# Reading a nanobody interface against acylphosphatase, mutation by mutation

The target is a bacterial acylphosphatase: MTHRQIQTHVLVTGRVQGVSYRAATRKMALQLNLRGWVRNLPDGRVEAVFAGVEPSVHAMVAWCQRGPLHAAVSDVATARQPIEAFSGFDIRPTPPAPQDPPDAATE

The starting nanobody, numbered sequentially rather than by an antibody scheme: EVQLVESGGGLVQPGGSLTLSCAASGFTSDKYLMAWYRQAPGKKRELVAYIFDDGISGYMKSVKGRFTISRDNAKNSVYLQMNSLRAEDTAVYYCAAISFDTAELYWGQGTLVTVSS

Folding the sequences together gives this model.
Amino acid sequence: MTHRQIQTHVLVTGRVQGVSYRAATRKMALQLNLRGWVRNLPDGRVEAVFAGVEPSVHAMVAWCQRGPLHAAVSDVATARQPIEAFSGFDIRPTPPAPQDPPDAATE
Amino acid sequence: EVQLVESGGGLVQPGGSLTLSCAASGFTSDKYLMAWYRQAPGKKRELVAYIFDDGISGYMKSVKGRFTISRDNAKNSVYLQMNSLRAEDTAVYYCAAISFDTAELYWGQGTLVTVSS
């Protein structure tokens, strides 16, 4: 009998970059048998997608509220997504920052 | 060294109840996610229930409303109250602890639960 799979998008706000948050997230996700990815955002947040059986995804989201030892999490925002196929759990590159307007001064 | 010791497994009739206990040593329970997993013959080990040091908990769908996880941080113990047991609950049940900081996973030896007439 197959348990229902879900996918949840997560945004973590706080002192969450430069504290091994991505590495700890990957390790915890693998222990919970989850697939997906995690990355730093240019605005200082951490973004993740977790896919797997529902209680494992919920446990992972609850863990994100605390993070690793040196993290100071102030908010975890979640949104359900359609399920995607992932082969594992990856750390992804930070996407580019938003482009400056054409008339912005350069220093 | 972290050690987890389960007890309370046994043979029970359908509709019966059991309480599983897990005694932990070698760590503080307020730094660990505690969980019960189970593995039935021919199936993958699956997360049954989890509980955080502040009491936040969750369950797999098929046991929600029948099983209750709890923890006593002063005794470094975690419990699984299993009510309304069914044949499909037959499995070896494992206590697990996952460190918040390192994600290191520790397992107990397992305790067999058999639900049969």
């Amino acid at each position: 009998m197959t348990h229902r799979q879900i996918q949840t998008h997560v945004l973590v706000t706080g002192r969450v970059q430069g504290v091994s948050y991505r590495a700890a997230t990957r390790k915890m996700a693998l222990q919970l048998n989850l697939r997906g990815w995690v990355r730093n955002l240019p605005d200082g947040r951490v973004e993740a997608v977790f896919a797997g059986v529902e209680p494992s995804v919920h446990a992972m989201v609850a863990w994100c509220q605390r993070g690793p030892l040196h993290a100071a999490v102030s908010d975890v925002a979640t949104a359900r997504q359609p399920i995607e196929a992932f082969s594992g759990f990856d750390i992804r590159p930070t996407p580019p920052a938003p482009q400056d307007p054409p008339d912005a001064a350069t220093e | 060294e972290v050690q987890l010791v389960e007890s309370g497994g046994g043979l029970v009739q359908p509709g019966g109840s059991l309480t599983l206990s897990c005694a932990a040593s070698g760590f503080t329970s307020d730094k660990y996610l505690m969980a019960w997993y189970r593995q039935a013959p021919g199936k993958k080990r699956e997360l049954v229930a989890y509980i955080f040091d502040d009491g936040i908990s969750g369950y797999m769908k098929s046991v929600k409303g029948r099983f209750t996880i709890s923890r006593d941080n002063a005794k470094n113990s975690v419990y699984l109250q299993m009510n309304s047991l069914r044949a499909e609950d037959t499995a070896v049940y494992y206590c697990a602890a996952i460190s918040f900081d390192t994600a290191e996973l520790y397992w107990g030896q397992g305790t067999l639960v058999t639900v049969s007439s």

Every structure here is computed, and every outcome is inferred from those models, not measured.

## Y59→F

The nanobody's Y59, in CDR2, only grazes target P55, and phenylalanine removes its hydroxyl. The prediction is essentially unchanged. F59 keeps the same glancing contact, so the hydroxyl seems to contribute little. The starting design remains the incumbent, the best design so far, on which each variant is built and against which it is judged.

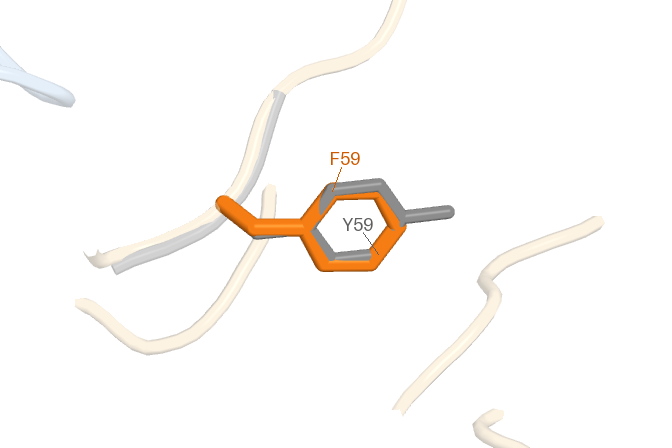
Y59→F, with the old side chain in gray and the new in orange; target residues, blue in close-ups, are too distant to appear here. Only one of the repeated predictions is pictured each time, with dashes for its possible hydrogen bonds; some don't hold up in repeat predictions, and the text doesn't count them.

## Y50→A

Y50, also in CDR2, rests against H58 and A59 on a target helix. Cutting it back to alanine brings a large predicted loss. The nanobody can no longer be placed reliably on the target, probably because a methyl group cannot cover the helical surface that the ring did.

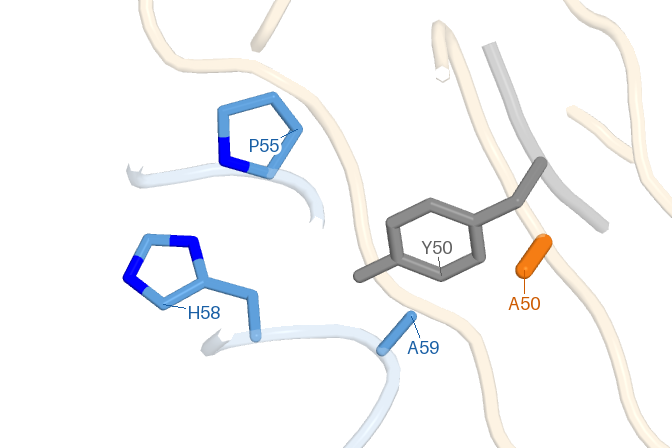
Y50→A beside target P55, H58 and A59.

## L105→Q

In CDR3, L105 lies against target Q31. Glutamine, similar in size but polar, gives a predicted loss. The pose becomes uncertain, leaving no new contacts to read. Two glutamines could in principle form a hydrogen bond, but a polar target residue also has methylene groups, and leucine may be better at covering them.

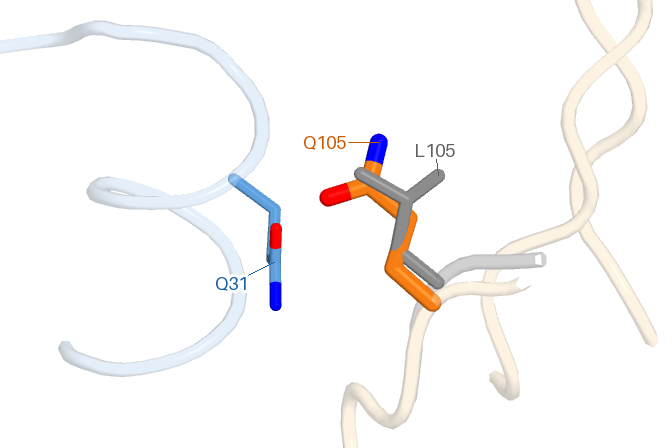
L105→Q next to target Q31.

## F52→Y/L105→S

This variant adds a hydroxyl to CDR2's F52, which sits on target A62 and W63, and puts serine in place of L105, the neighbor of target Q31. The result is a large predicted loss, with no dependable pose. Both mutations make a nonpolar contact more polar, and either or both could be responsible.

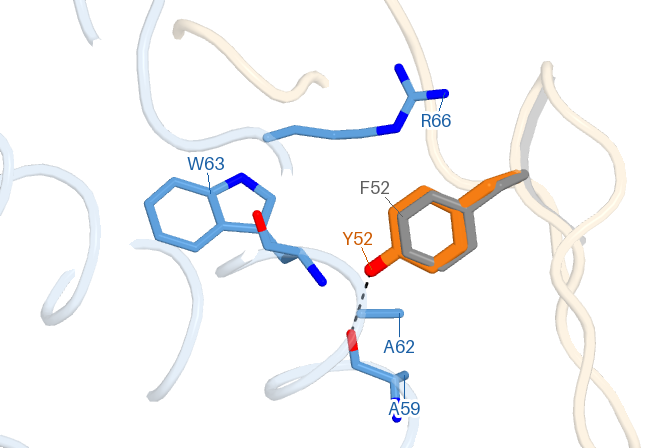
F52→Y among target A59, A62, W63 and R66.

## F100→A

F100 in CDR3 hydrogen-bonds through its backbone to target W63 and leans on target R66. Replacing it with alanine produces a large predicted gain, and this variant becomes the incumbent.

A100 keeps the backbone bond and gives up the R66 contact, while framework M60 loses its contact with target H3. Lost contacts alone do not explain a gain. One possibility is that the rigid aromatic ring fits awkwardly here, and that the loop settles more easily without it.

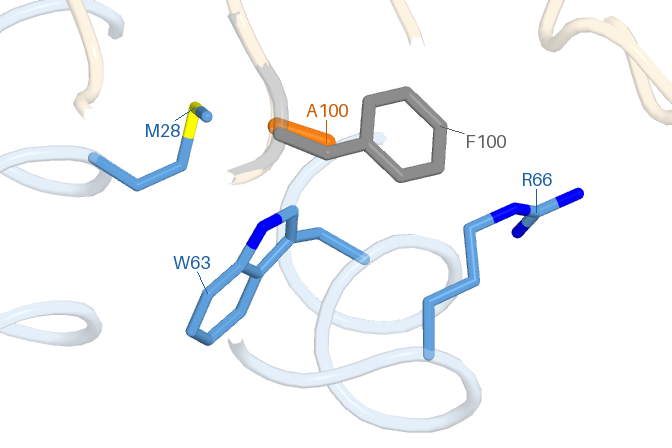
F100→A with target M28, W63 and R66.

## L33→G

L33, in CDR1, has no consistent contact with the target. Mutating it to glycine causes a large predicted loss and leaves the binding pose unresolved. Direct contacts offer no explanation. The leucine may brace the neighboring binding loops, or glycine may make the backbone too flexible.

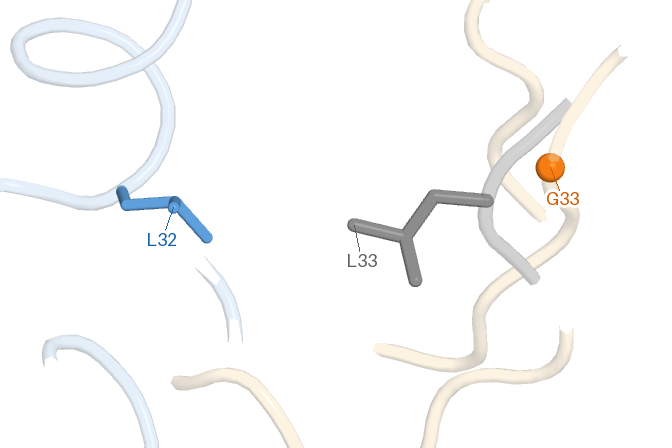
L33→G near target L32.

## A103→G

CDR3's A103 nestles against target K27 and M28, and its backbone hydrogen-bonds to target Q31. Glycine removes its methyl group, and a large predicted loss follows.

The hydrogen bond survives, but the contacts with K27 and M28 disappear, and nanobody Y50 parts from target H58. The methyl probably fills a small space against the helix, and it may also restrain the loop.

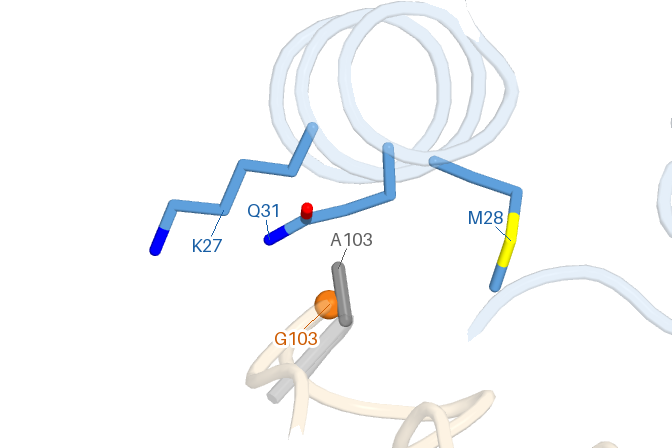
A103→G against target K27, M28 and Q31.

## S99→P/A100→E

Two CDR3 neighbors change: S99, which brushes target M28, and A100, whose backbone bonds to target W63. The pair is roughly neutral in the prediction and is not carried forward.

P99 still only brushes M28. E100 lies against W63 and forms a salt bridge with target R66, but the backbone bond is gone, and the nanobody's positive K31 now sits near that arginine. These effects may cancel, so a new salt bridge need not mean a better design.

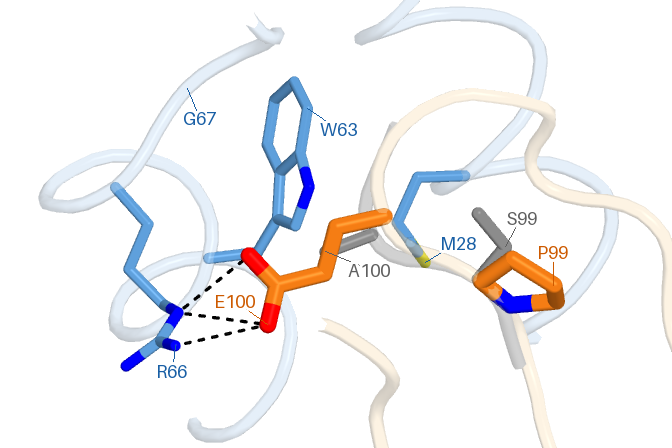
S99→P/A100→E with target M28, W63, R66 and G67.

## L105→Q, with A100 in place

Glutamine again replaces L105 beside target Q31, now in the incumbent carrying A100. This time the predicted loss is large. Q105 still touches Q31 but makes no hydrogen bond to it. An amide that sheds water without finding a partner is costly, which may explain why leucine does better in both backgrounds.

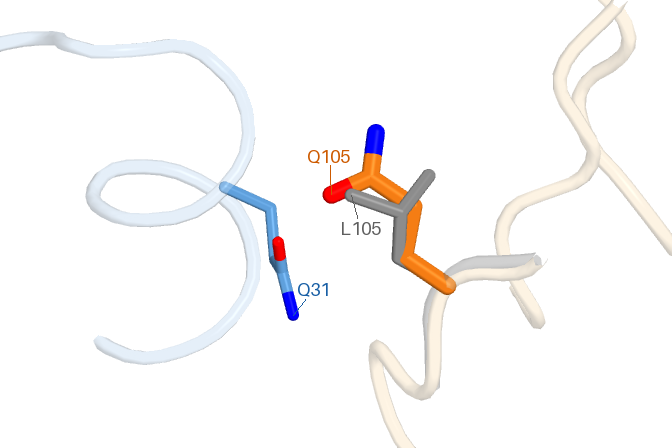
L105→Q alongside target Q31.

## F52→Q/I56→K

In the incumbent, F52 covers target A62, W63 and R66, while nearby I56 skims A62 and R66. Changing them to glutamine and lysine leads to a large predicted loss. No trustworthy pose emerges. Losing a hydrophobic contact and adding positive charge near R66 are both plausible causes, and this variant cannot separate them.

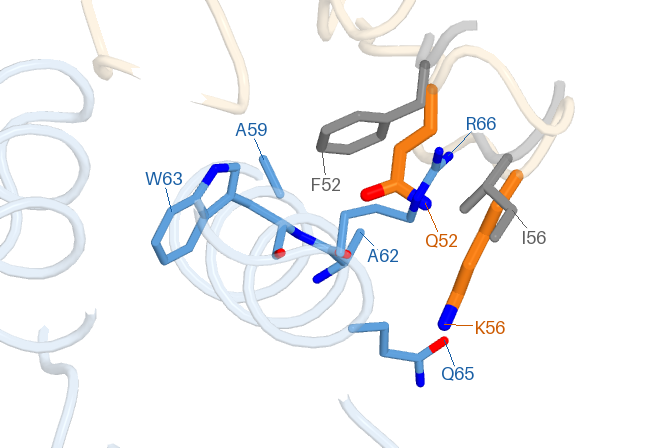
F52→Q/I56→K facing target A59, A62, W63, Q65 and R66.

## Y59→S

Serine removes the whole ring from Y59, which lies just within reach of target P55. The outcome is a predicted loss. S59 retains the faint contact, but nanobody Y50 no longer meets target H58. Since phenylalanine is tolerated at position 59, the ring may help hold CDR2 in shape.

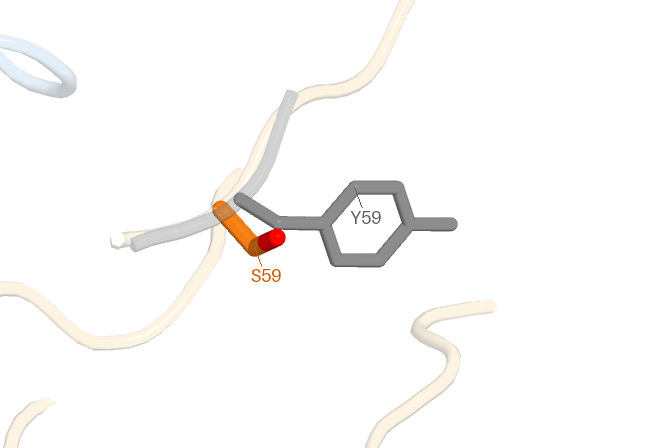
Y59→S, with no target residue near enough to draw.

## F52→L

Leucine keeps position 52 hydrophobic where phenylalanine spans target A62, W63 and R66. It registers a predicted loss. L52 reaches only A62, and nanobody K31 comes close to the like-charged R66. Hydrophobicity alone appears insufficient, as the shorter, branched side chain falls short of the tryptophan.

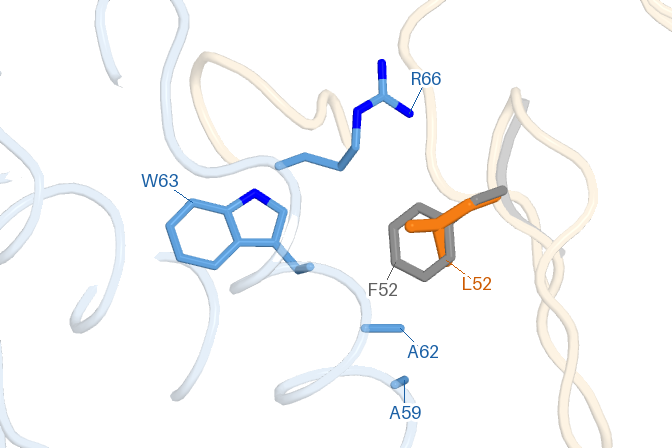
F52→L beside target A59, A62, W63 and R66.

## F52→M

Methionine now replaces the same ring over target A62, W63 and R66. There is no clear predicted gain or loss, and the incumbent keeps F52. M52 touches both A62 and W63, though not R66. Set beside leucine, this suggests that a nonpolar side chain able to reach W63 matters more than aromaticity.

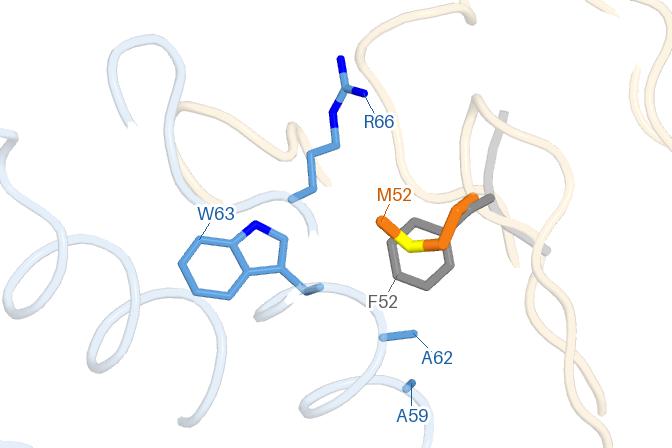
F52→M beside target A59, A62, W63 and R66.

## A100→R

A100, which meets target W63 through a backbone hydrogen bond, becomes a long, positive arginine. The variant shows a predicted loss. R100 keeps the bond and adds contact with target W63 and R66, but it brings two positive charges together, and nanobody Y50 loses target H58. Repulsion probably outweighs the extra packing.

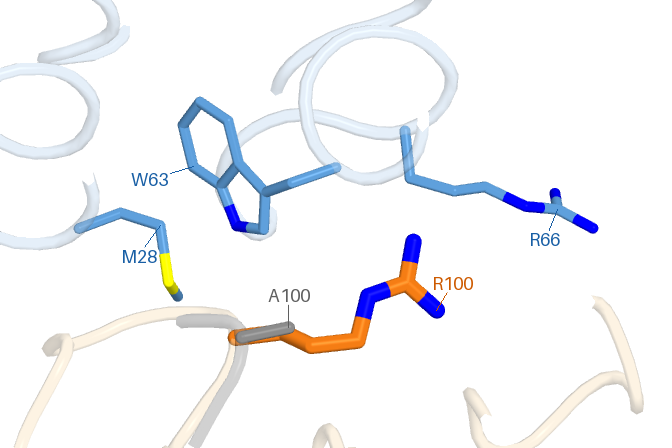
A100→R with target M28, W63 and R66.

## F52→L/I98→M

Leucine again replaces F52 over target A62, W63 and R66, while methionine replaces CDR3's I98, which rests on target M28. Together they give a large predicted loss and an ill-defined pose. Because F52→L alone costs less, I98→M probably adds to the damage, at least in this pairing. The stiffer, branched isoleucine may fit M28 better.

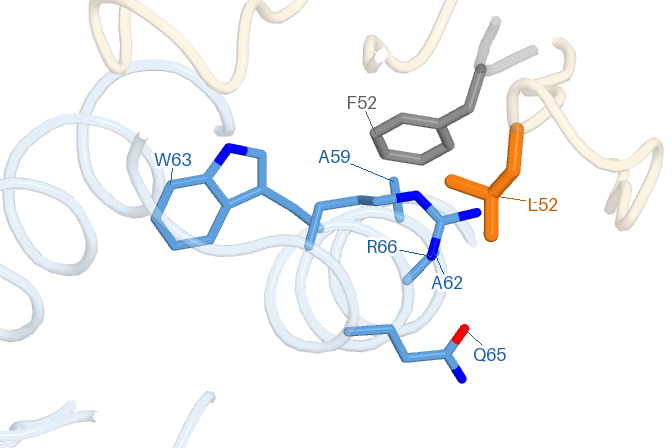
F52→L among target A59, A62, W63, Q65 and R66.

## Y50→E/D101→W

Y50, on target H58 and A59, becomes glutamate. CDR3's D101, which in this incumbent lightly touches P68 and L69 in a target loop, becomes tryptophan. The predicted loss is large, and the models offer no reliable placement. Removing the Y50 ring could be enough, as it is with alanine, so the tryptophan's own effect remains unknown.

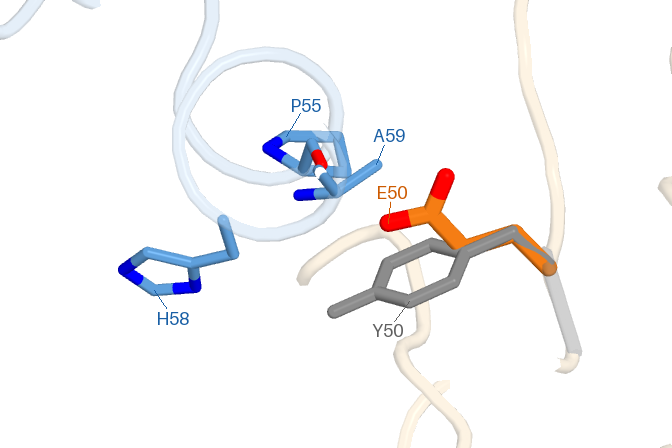
Y50→E, overlaid on the earlier design's pose, with target P55, H58 and A59.

## K31→D/S99→G

The nanobody's K31, in CDR1, has no lasting target contact in the incumbent, and S99 only grazes target M28. Reversing the first residue's charge and removing the second's side chain yields a predicted gain. Both mutations join A100 in the new incumbent.

D31 lies against target R66 and forms a salt bridge with it, while G99 still grazes M28. R66 also changes partners on the nanobody: it gains a salt bridge with D101 and contact with A100, and gives up its bridge with D53 and contact with F52. Charge complementarity is the likeliest explanation, although glycine may help CDR3 adjust, and neither mutation is tested alone.

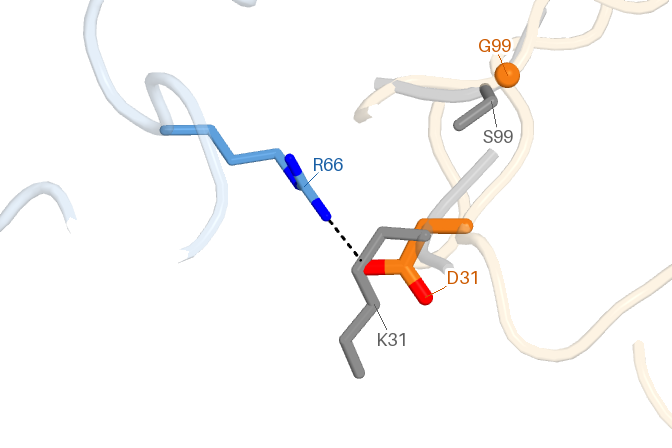
K31→D/S99→G with target R66.

## A100→L

A100 now touches target R66 as well as bonding to target W63. Enlarging it to leucine brings a predicted gain, and L100 is carried forward.

Its partners stay the same, so the contacts do not explain the improvement. Leucine may cover the aliphatic part of R66 more fully than alanine, without arginine's charge or phenylalanine's rigid ring. Those two were assessed before K31→D/S99→G, however, so the comparison is indirect.

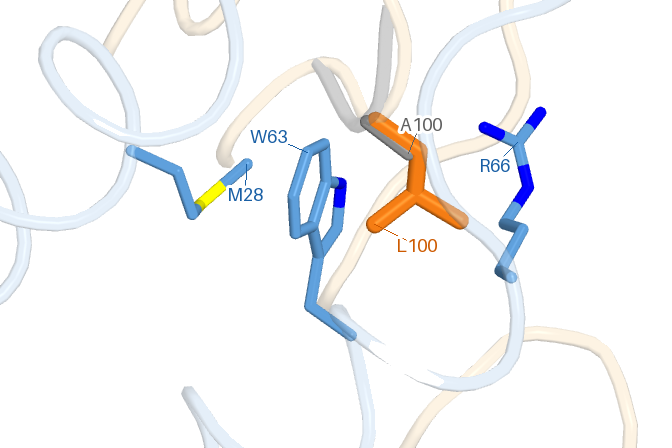
A100→L with target M28, W63 and R66.

## D31→F/D101→A

The nanobody's D31 and D101 both form salt bridges with target R66, and D101 also touches target L69 and hydrogen-bonds to its backbone. Making both residues nonpolar results in a large predicted loss, with no settled pose. This fits a need for acidic partners around R66, though the two mutations' shares cannot be separated.

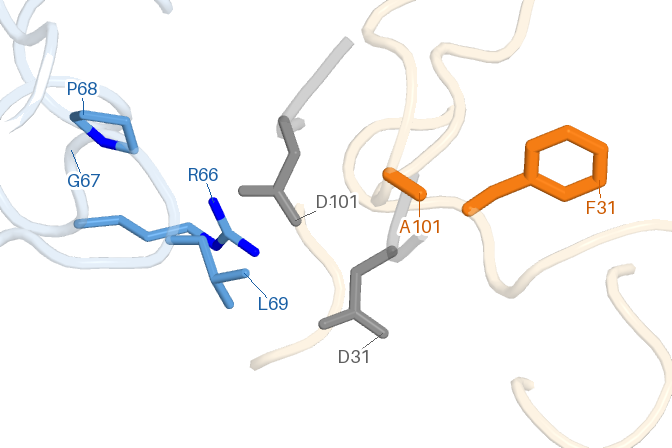
D31→F/D101→A, overlaid on the earlier design's pose, with target R66, G67, P68 and L69.

## K31→D/S99→G/F100→L: the final design

The best design overall is the last incumbent: EVQLVESGGGLVQPGGSLTLSCAASGFTSDDYLMAWYRQAPGKKRELVAYIFDDGISGYMKSVKGRFTISRDNAKNSVYLQMNSLRAEDTAVYYCAAIGLDTAELYWGQGTLVTVSS

It represents a large predicted gain over the start, and its interface is modelled with confidence.

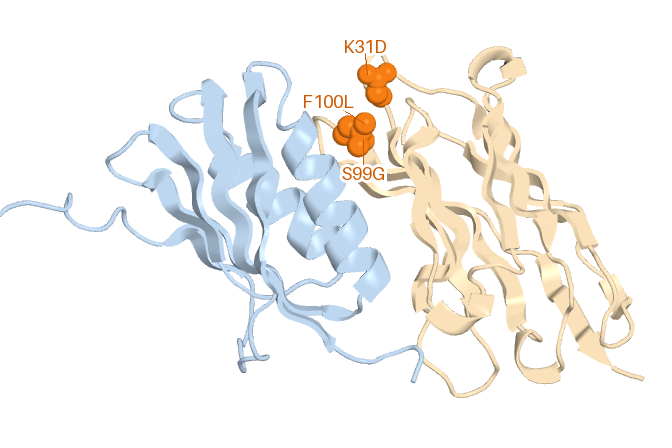
The whole final complex, with the target in pale blue, the nanobody in pale orange and the side chains that differ from the start as orange spheres.

## What this target wants from a binder

Along the target helix from P55 to R66, the predictions favor broad nonpolar cover. Nanobody L47 meets target P55 and S56, and the Y50 ring rests on target A59. Position 52 needs enough reach to touch target W63, which phenylalanine or methionine provides. Against the target helix bearing K27, M28 and Q31, the favored CDR3 residues are the hydrophobic I98 and L105 and the small A103.

Around target R66, the models prefer acidic side chains at nanobody positions 31 and 101, with leucine at 100. Backbone hydrogen bonds from nanobody positions 100 and 103 to target W63 and Q31 complete the modelled CDR3 interface.

The predictions disfavor positive charge near target R66, phenylalanine at nanobody position 100 in the starting background, polar replacements at the hydrophobic contacts, and glycine at 33 or 103. They also favor keeping a ring at nanobody position 59, which, like L33, seems to support the interface while making little contact itself.